# Fitting an antibody to a DUF4087 protein

A surface that mixes charged and greasy side chains poses an awkward chemical problem. Covering the greasy parts releases water favorably, but covering a charge is costly unless the binder supplies a partner. This site on a DUF4087 domain-containing protein from Gammaproteobacteria had that mixture, with acidic and basic groups beside aromatic rings and exposed backbone.

Target sequence: MKYFVILVSCIIIFSLWPSWSDGPYEVYWIDGEKSLGYSLGEGAYIRRIESPRKMEANEKYISMYACPDDSCGFYYIDKTKDHQFAEASEFVFGPYTKAKFMELQQTMLLPKLDTE

Starting antibody Fv: VH: QVQLQQSDAELVKPGASVKISCKASGYIFTNYYIHWVKQKPEQGLEWIGYINPRSGTAKYNEKFKGKATLTADKSSSTAYMQLNSLTSEDSAVYFCKMEHSPYWGQGTTLTVSS VL: DIVMTQSQKFMSTSLGNRVSVTCKASQNVQNHVAWFQQKPGQSPKTLIYSASKRYSGVPDRFTGSGSGTDFTLTINNVQSEDLAEYFCQQVYSRPLTFGGGTKLEIK

Backbone model:
């Protein structure tokens, strides 16, 4: 599943941004910020990563740049180890520096994030 | 089944501190933030703040900065709120609540009596 | 801070009636509003999130509506167990502010 937004204007309304999802993973608004959550259906979510900025997924992993607690870094999720009762340390990895993440991206075949 | 069990009612003197606990069970504690809410008699509810039990980072309503300190202990699945420099204005029922869910603790009544 | 106003502090109704509790936000909060029920002597219970969506286990006679600044909780076919105070809360921007509450009495 892919989301691409091309905006060509000096006035951009946040309501024009598409939402991101990949299987049970969704970006949702919670308590004054966006978060990546694991949907349990019927509006129930488990928070996974706060303040996501960039995300890409393949069948096994989600690669992400996010700023939880106003501290930015690179993360990946191993989707094969996640479920509604999983401990986050079993499947959420990071934060990493850009250099370390690029190394992991290559050795583990993590989804590529857009370069800046 | 999700349960949030709060500590017992407190009767304290002005100037003291109190630490209210909120023990979580029936879910993975580190997967959800814990919010704290104040309710005074004849008044509405006030949001105090929340804690991320995974990182230990908290965010506060500006009104409660310096008054409240939120912490969490992963090993006991327990969130805590410490209230400092108590006055009669701090007499209230205090609730913990699991984020984005219907589940609330039973409340802890704090009475600050001179 | 975003002010949430519940203009009616008290409402009285009879069993089986329909009642609407209103909540007005001081600025646009989109659909980021929750509704809570607090029965006498009990803790609150969340009924509605995202303005109109019920949590599992909430009776379908509770419906939420509205967006932007004007929000309504409607209770159809009021039951005796609906004797409670009802609060709205915006969850759009911190601090997460509540309405002042509306007490529902049943004759």
């Amino acid at each position: 599943m892919k989301y691409f937004v091309i905006l060509v204007s000096c006035i951009i309304i946040f309501s024009l941004w598409p939402s991101w999802s990949d299987g049970p993973y969704e970006v949702y608004w919670i308590d004054g910020e966006k978060s990546l959550g694991y949907s349990l259906g019927e509006g129930a979510y488990i928070r996974r990563i706060e303040s996501p900025r960039k995300m890409e997924a393949n069948e096994k992993y989600i690669s992400m740049y996010a700023c939880p607690d106003d501290s930015c870094g690179f993360y990946y999720i191993d989707k094969t180890k996640d479920h509604q009762f999983a401990e986050a340390s079993e499947f959420v990895f990071g934060p990493y520096t850009k250099a370390k993440f690029m190394e992991l991206q290559q050795t583990m075949l993590l989804p590529k994030l857009d370069t800046e | 089944q999700v349960q949030l069990q709060q500590s017992d009612a407190e009767l304290v003197k002005p100037g003291a501190s109190v630490k209210i606990s909120c023990k979580a069970s029936g879910y993975i504690f580190t997967n959800y933030y814990i919010h704290w809410v104040k309710q005074k008699p004849e008044q509405g509810l006030e949001w105090i703040g929340y804690i991320n039990p995974r990182s230990g980072t908290a965010k506060y309503n500006e009104k409660f900065k310096g008054k409240a300190t939120l912490t969490a202990d992963k090993s006991s699945s327990t969130a805590y709120m410490q209230l400092n420099s108590l006055t009669s204005e701090d007499s209230a029922v205090y609730f913990c609540k699991m984020e984005h869910s219907p589940y609330w603790g039973q409340g802890t009544t704090l009475t600050v009596s001179s | 801070d975003i002010v949430m106003t519940q203009s009616q502090k008290f409402m009285s109704t009879s069993l089986g009636n329909r009642v609407s509790v209103t909540c007005k936000a001081s600025q646009n909060v989109q659909n980021h509003v929750a509704w809570f029920q607090q029965k006498p002597g009990q803790s609150p219970k969340t009924l509605i999130y995202s303005a109109s969506k019920r949590y599992s286990g909430v009776p379908d006679r509770f419906t939420g509506s509205g967006s932007g600044t004007d929000f309504t909780l409607t209770i159809n076919n009021v039951q005796s167990e609906d004797l409670a105070e009802y609060f709205c809360q915006q969850v759009y921007s911190r601090p997460l502010t509540f309405g002042g509450g509306t007490k529902l009495e049943i004759k």

Numbering runs sequentially along each chain. All structures and binding outcomes here came from computer prediction rather than measurement. Each variant was compared with the baseline, the best design up to that point.

## Variant 1

Heavy-chain I28K and N52W came with light-chain R94L. I28 had rested against target F85, N52 had hydrogen-bonded to target E50, and R94 had held target E33 and the D31 backbone.

The set was expected to hurt badly, and no reliable pose emerged. Losing polar partners beside an acidic surface may have contributed.

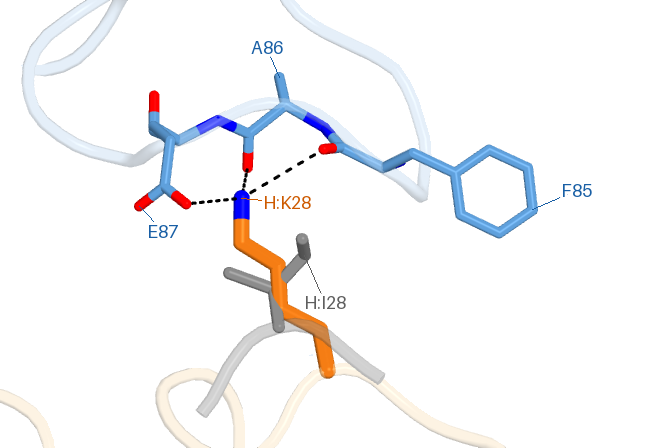
Heavy-chain I28K near target F85 and E87, with the old side chain gray, the new one orange and target residues blue. Each close-up shows one of several predicted models, with close polar atoms joined by dashes; the text follows the consensus of the predictions, so the two can differ.

## Variant 2

The heavy chain received N52R, S55N, K59Y and H100T. The old residues had, respectively, bonded to target E50, bonded to D69, grazed D70 and leaned on Y45.

Little change was expected. R52 formed a salt bridge with target D69, perhaps offsetting the bonds lost from heavy-chain positions 55 and 57. T100 only brushed the target.

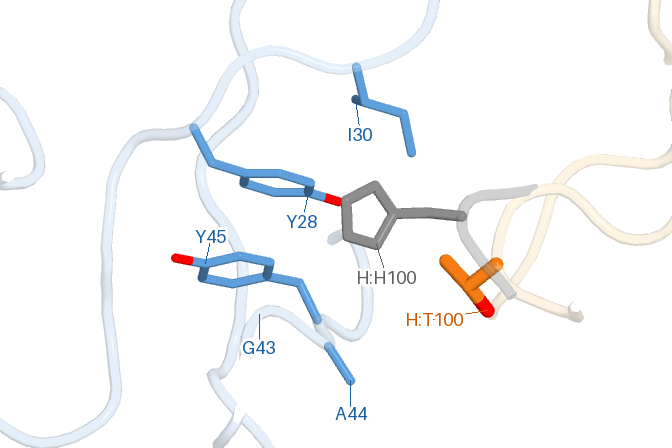
Heavy-chain H100T near target I30 and Y45.

## Variant 3

Heavy-chain Y32F and Y33D altered tyrosines that lay against target I46 and target R47/E50, respectively. Light-chain R54K changed a residue without steady contact.

The expected effect was neutral. The pose shifted, F32 made only glancing contact, and D33 paired with target R47, suggesting that charge attraction could compensate for lost ring packing.

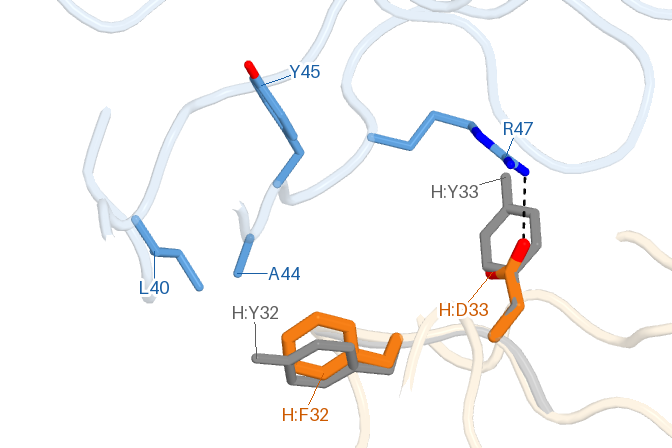
Heavy-chain Y32F and Y33D near target Y45 and R47, with the old binder laid onto the new pose.

## Variant 4

Heavy-chain Y32V and E99V joined light-chain Y49N and Y92S. The tyrosines had touched target I46, G43 and W29, respectively, while E99 in CDR-H3 had formed a salt bridge with target R47.

These replacements were expected to hurt, and the placement became uncertain. Stripping away both aromatic surface and a charge pair was a plausible cause.

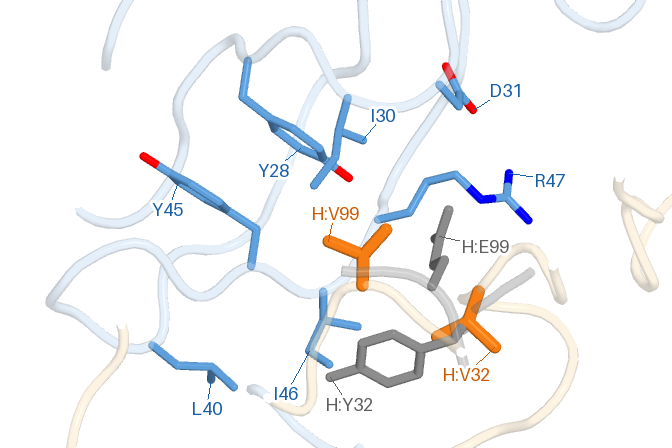
Heavy-chain E99V and Y32V near target D31, I46 and R47.

## Variant 5

Heavy-chain Y50G and K59Y changed residues that skimmed the target's acidic patches. Light-chain Y49L and R94E changed the partners of target G43 and D31/E33.

A large penalty was expected, with no dependable pose. Reversing the charge at light-chain 94 may have set acid against acid.

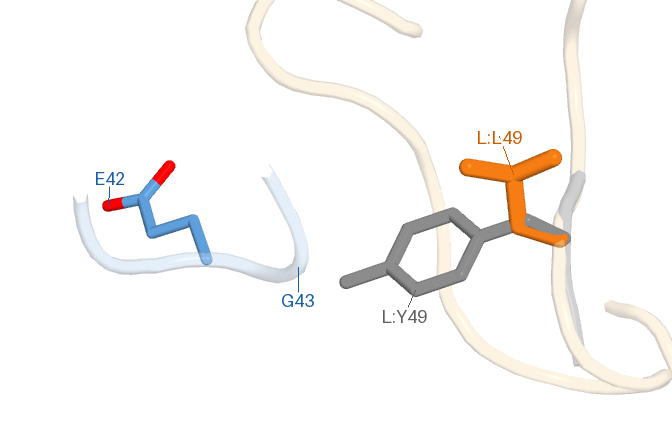
Light-chain Y49L near target E42 and G43, with the variant laid onto the earlier pose.

## Variant 6

Heavy-chain Y32R and Y33L revisited the CDR-H1 tyrosines over target I46, R47 and E50.

The pair was expected to hurt severely, and its position was unresolved. Arginine probably suited the greasy I46 poorly, while leucine offered no polar group to R47 or E50.

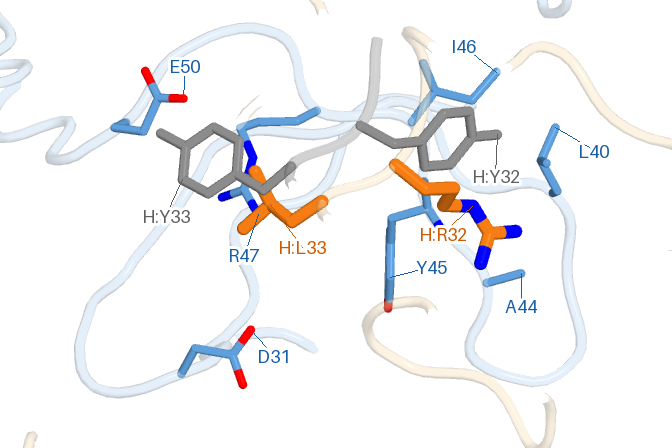
Heavy-chain Y32R and Y33L near target I46, R47 and E50.

## Variant 7

Heavy-chain R54K replaced an arginine touching target A88 and bonded to the R48 backbone. Light-chain Y49R, Y92K and S93L replaced residues at target G43, W29 and, faintly, G32.

Together they were expected to hurt. Without a trustworthy pose the cause was unclear, though lysine would lack both arginine's broad bonding head and tyrosine's flat face.

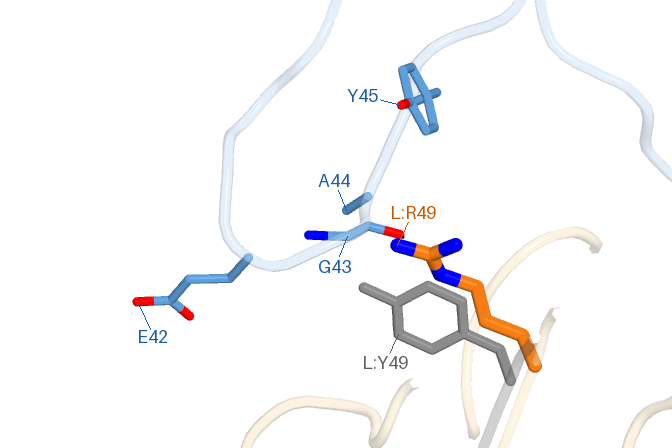
Light-chain Y49R near target E42 and G43.

## Variant 8

Heavy-chain Y32M and Y50I replaced the ring against target I46 and another that brushed target D31 and E33.

No real difference was expected. M32 still covered I46 and I50 stayed peripheral, so a long hydrophobic side chain apparently could stand in for the ring at 32.

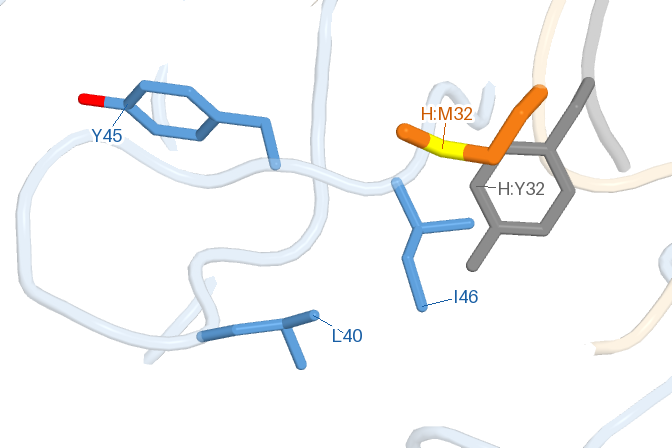
Heavy-chain Y32M near target L40 and I46.

## Variant 9

The same tyrosines, beside target I46 and D31/E33, underwent heavy-chain Y32D and Y50A.

This pairing was expected to hurt and gave no settled pose. Aspartate would be costly to bury against isoleucine, although shrinking position 50 could also have mattered.

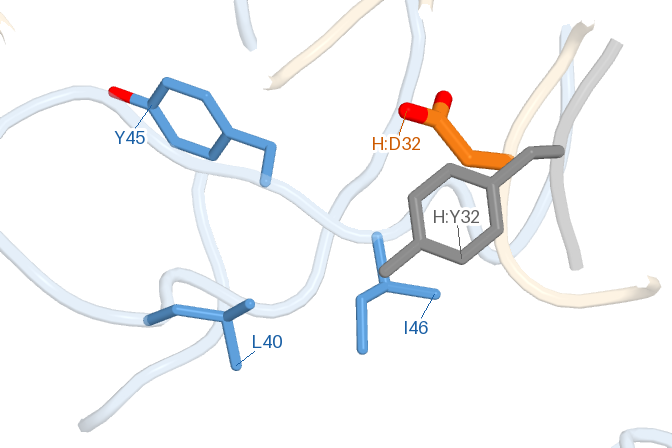
Heavy-chain Y32D near target L40 and I46.

## Variant 10

Heavy-chain I28K, N52S and H100Y changed contacts with target F85, E50 and Y45. Light-chain R94N replaced the arginine at target D31/E33.

The combination was expected to hurt greatly, leaving the docking uncertain. Like variant 1, it altered heavy-chain 28 and 52 and light-chain 94, so their effects remained entangled.

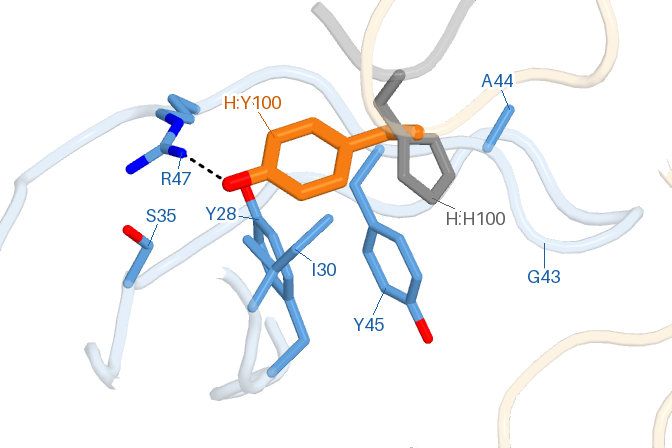
Heavy-chain H100Y near target Y28, I30 and Y45.

## Variant 11

Heavy-chain N31A trimmed a contact with target I46. Light-chain Y92F, R94K and L96A changed the CDR-L3 residues at target W29, D31/E33 and D31.

Heavy damage was expected, and no credible pose appeared. Keeping a positive charge at 94 was insufficient here, perhaps because the alanines also removed supporting surface.

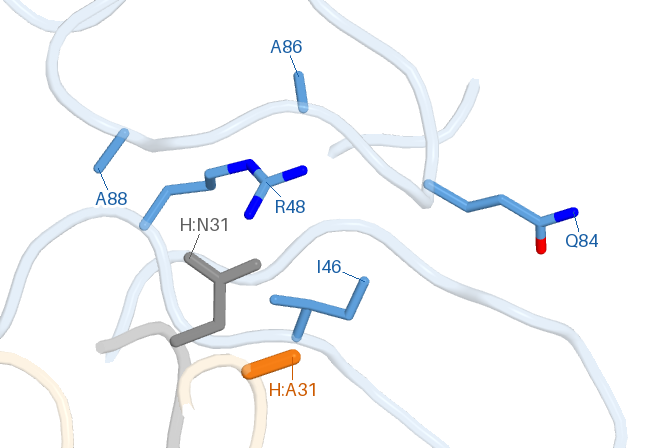
Heavy-chain N31A near target I46 and A86.

## Variant 12

Heavy-chain R54Y and E99L replaced the partners of target R48/A88 and R47. Light-chain V91H changed a residue bonded backbone to backbone with target G32.

They were expected to hurt substantially. The pose was unreliable, but leaving target R47 without its acid may have outweighed any relief of repulsion between E99 and target D31.

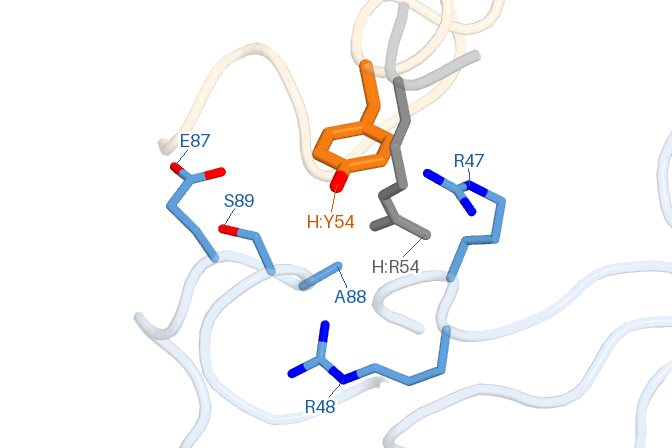
Heavy-chain R54Y near target R48 and A88.

## Variant 13

Heavy-chain T30N changed a residue grazing target E87. Light-chain Y49F and L96F changed those against target G43 and D31.

The result was expected to match the baseline. N30 bonded to target E87 and F96 reached target G32, while the hydrogen bond to G43 and light-chain R94's salt bridge disappeared. Gains and losses seemed to cancel.

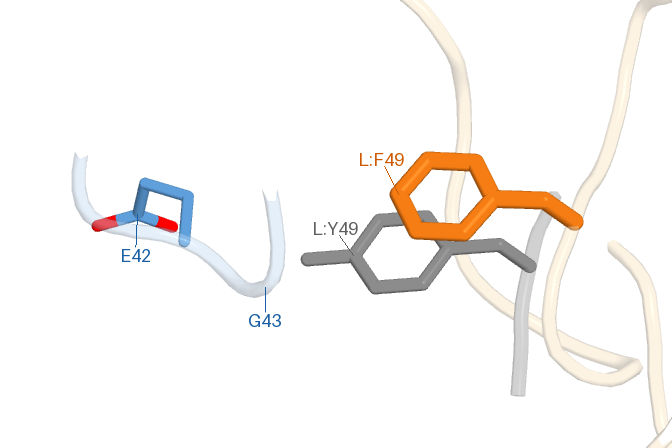
Light-chain Y49F near target E42 and G43.

## Variant 14

Heavy-chain R54Y and E99D again altered the contacts with target R48/A88 and R47. Heavy-chain S101D and light-chain K53S changed residues with no steady contact.

The set was expected to hurt, and no firm pose resulted. The shorter acid at 99 might have struggled to reach R47, but R54Y could equally have been responsible.

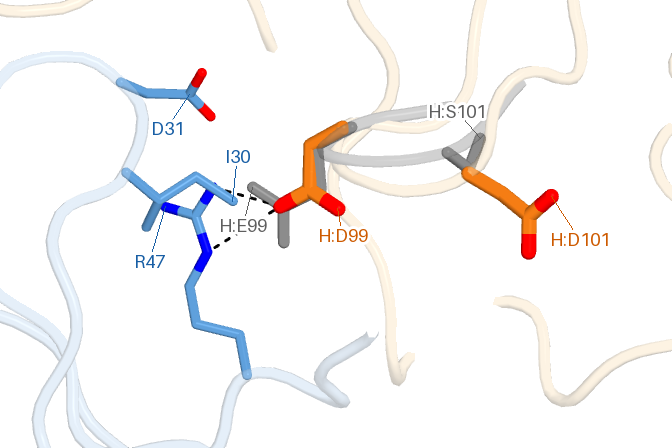
Heavy-chain E99D and S101D near target D31 and R47.

## Variant 15

Heavy-chain I28V and T57V joined light-chain Y92F. I28 had touched target F85, T57 had bonded to target D69, and Y92 had rested on target W29.

The trio was expected to help and became the baseline. Each position kept its packing partner, and F92 kept its backbone bond to W29, though V57 could not bond to D69. These contacts did not explain the gain.

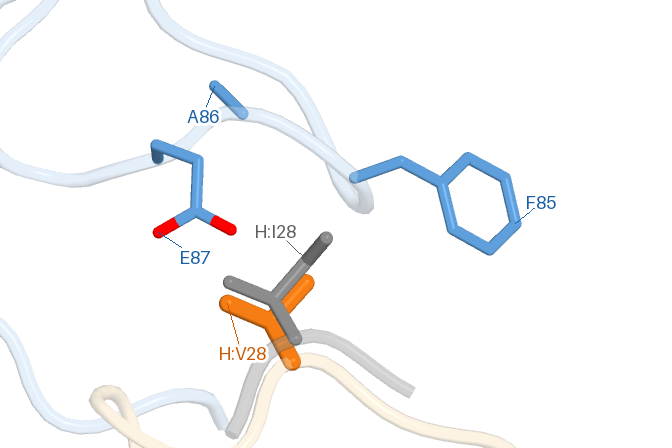
Heavy-chain I28V near target F85 and E87.

## Variant 16

Heavy-chain N31W and Y32K replaced residues that now engaged target Y45, I46 and R47. Light-chain N31I changed a residue without steady contact, and R94N the partner of target D31/E33.

This variant was expected to hurt. W31 added contact with target F85, but K32 left I46, N94 lost the arginine's bonds, and heavy-chain R54 released R48 and A88. The extra aromatic surface apparently could not repay those losses.

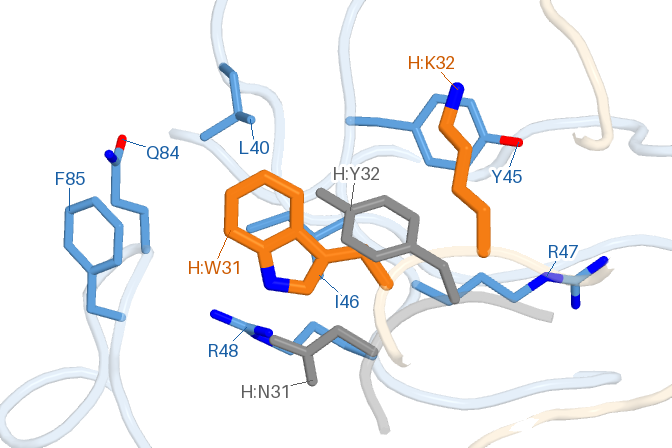
Heavy-chain N31W and Y32K near target Y45, I46 and F85.

## Variant 17

Heavy-chain V57N and H100N replaced residues lying against target D69 and I30/Y45.

The amides were expected to help, and both entered the baseline. N57 hydrogen-bonded to D69 and N100 to the Y45 backbone. Light-chain V91 and F92 gained backbone bonds with target D31 and G32, while heavy-chain Y32 let go of Y45. Better polar pairing may have driven the gain.

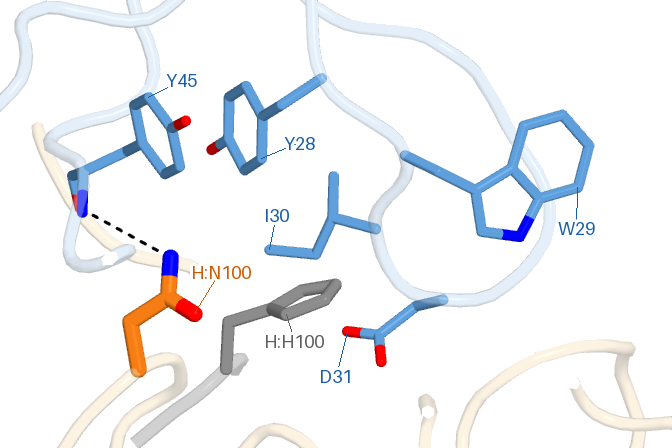
Heavy-chain H100N near target I30 and Y45.

## Variant 18

Heavy-chain N57V and N100Q replaced the amides bonded to target D69 and Y45, and A58G changed a residue without steady contact. Light-chain K53I replaced a lysine then paired with target E42.

This set was expected to help and was kept. The longer Q100 bonded to target Y28 and nestled against Y28 and I30. That reach may have outweighed the lost E42 salt bridge and the hydrogen bonds lost at heavy-chain 52 and 57, though no replacement was tested alone.

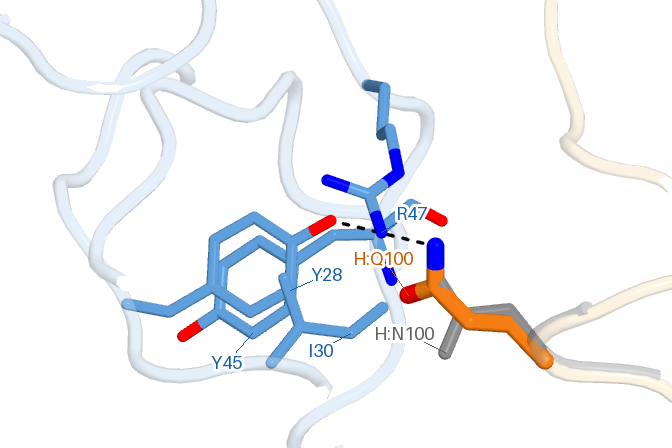
Heavy-chain N100Q near target Y28 and I30.

## What this target wants

Variant 18 was the best overall, carrying heavy-chain I28V, T57V, A58G and H100Q with light-chain K53I and Y92F. It was predicted to be far better than the start, with moderate confidence in its interface.

Final sequence: VH: QVQLQQSDAELVKPGASVKISCKASGYVFTNYYIHWVKQKPEQGLEWIGYINPRSGVGKYNEKFKGKATLTADKSSSTAYMQLNSLTSEDSAVYFCKMEQSPYWGQGTTLTVSS VL: DIVMTQSQKFMSTSLGNRVSVTCKASQNVQNHVAWFQQKPGQSPKTLIYSASIRYSGVPDRFTGSGSGTDFTLTINNVQSEDLAEYFCQQVFSRPLTFGGGTKLEIK

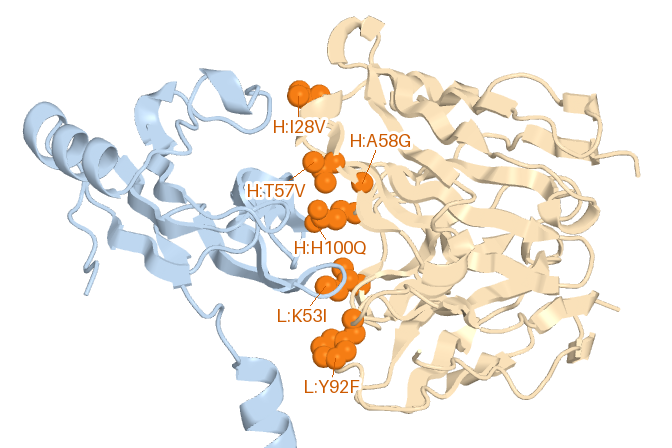
The final complex, with the target pale blue, the binder pale orange and side chains differing from the start as orange spheres.

The predictions favored keeping heavy-chain E99 opposite target R47, heavy-chain R54 at the target's R48 backbone, and light-chain R94 at its D31 backbone. Every variant that changed one of these was expected to hurt, even with charge preserved, although other replacements always came along.

Around them, the predictions favored hydrophobic cover: valine at heavy-chain 28 for target F85, a large uncharged residue at heavy-chain 32 for target I46, and phenylalanine at light-chain 92 for target W29. Polar partners suited heavy-chain 33, facing target R47 and E50, and heavy-chain 100, where glutamine reached target Y28. Heavy-chain 57 accepted either valine or asparagine beside target D69.

The changes to avoid, on these predictions, were a charge at heavy-chain 32, the loss of the acid facing target R47, and an acid facing target D31 and E33.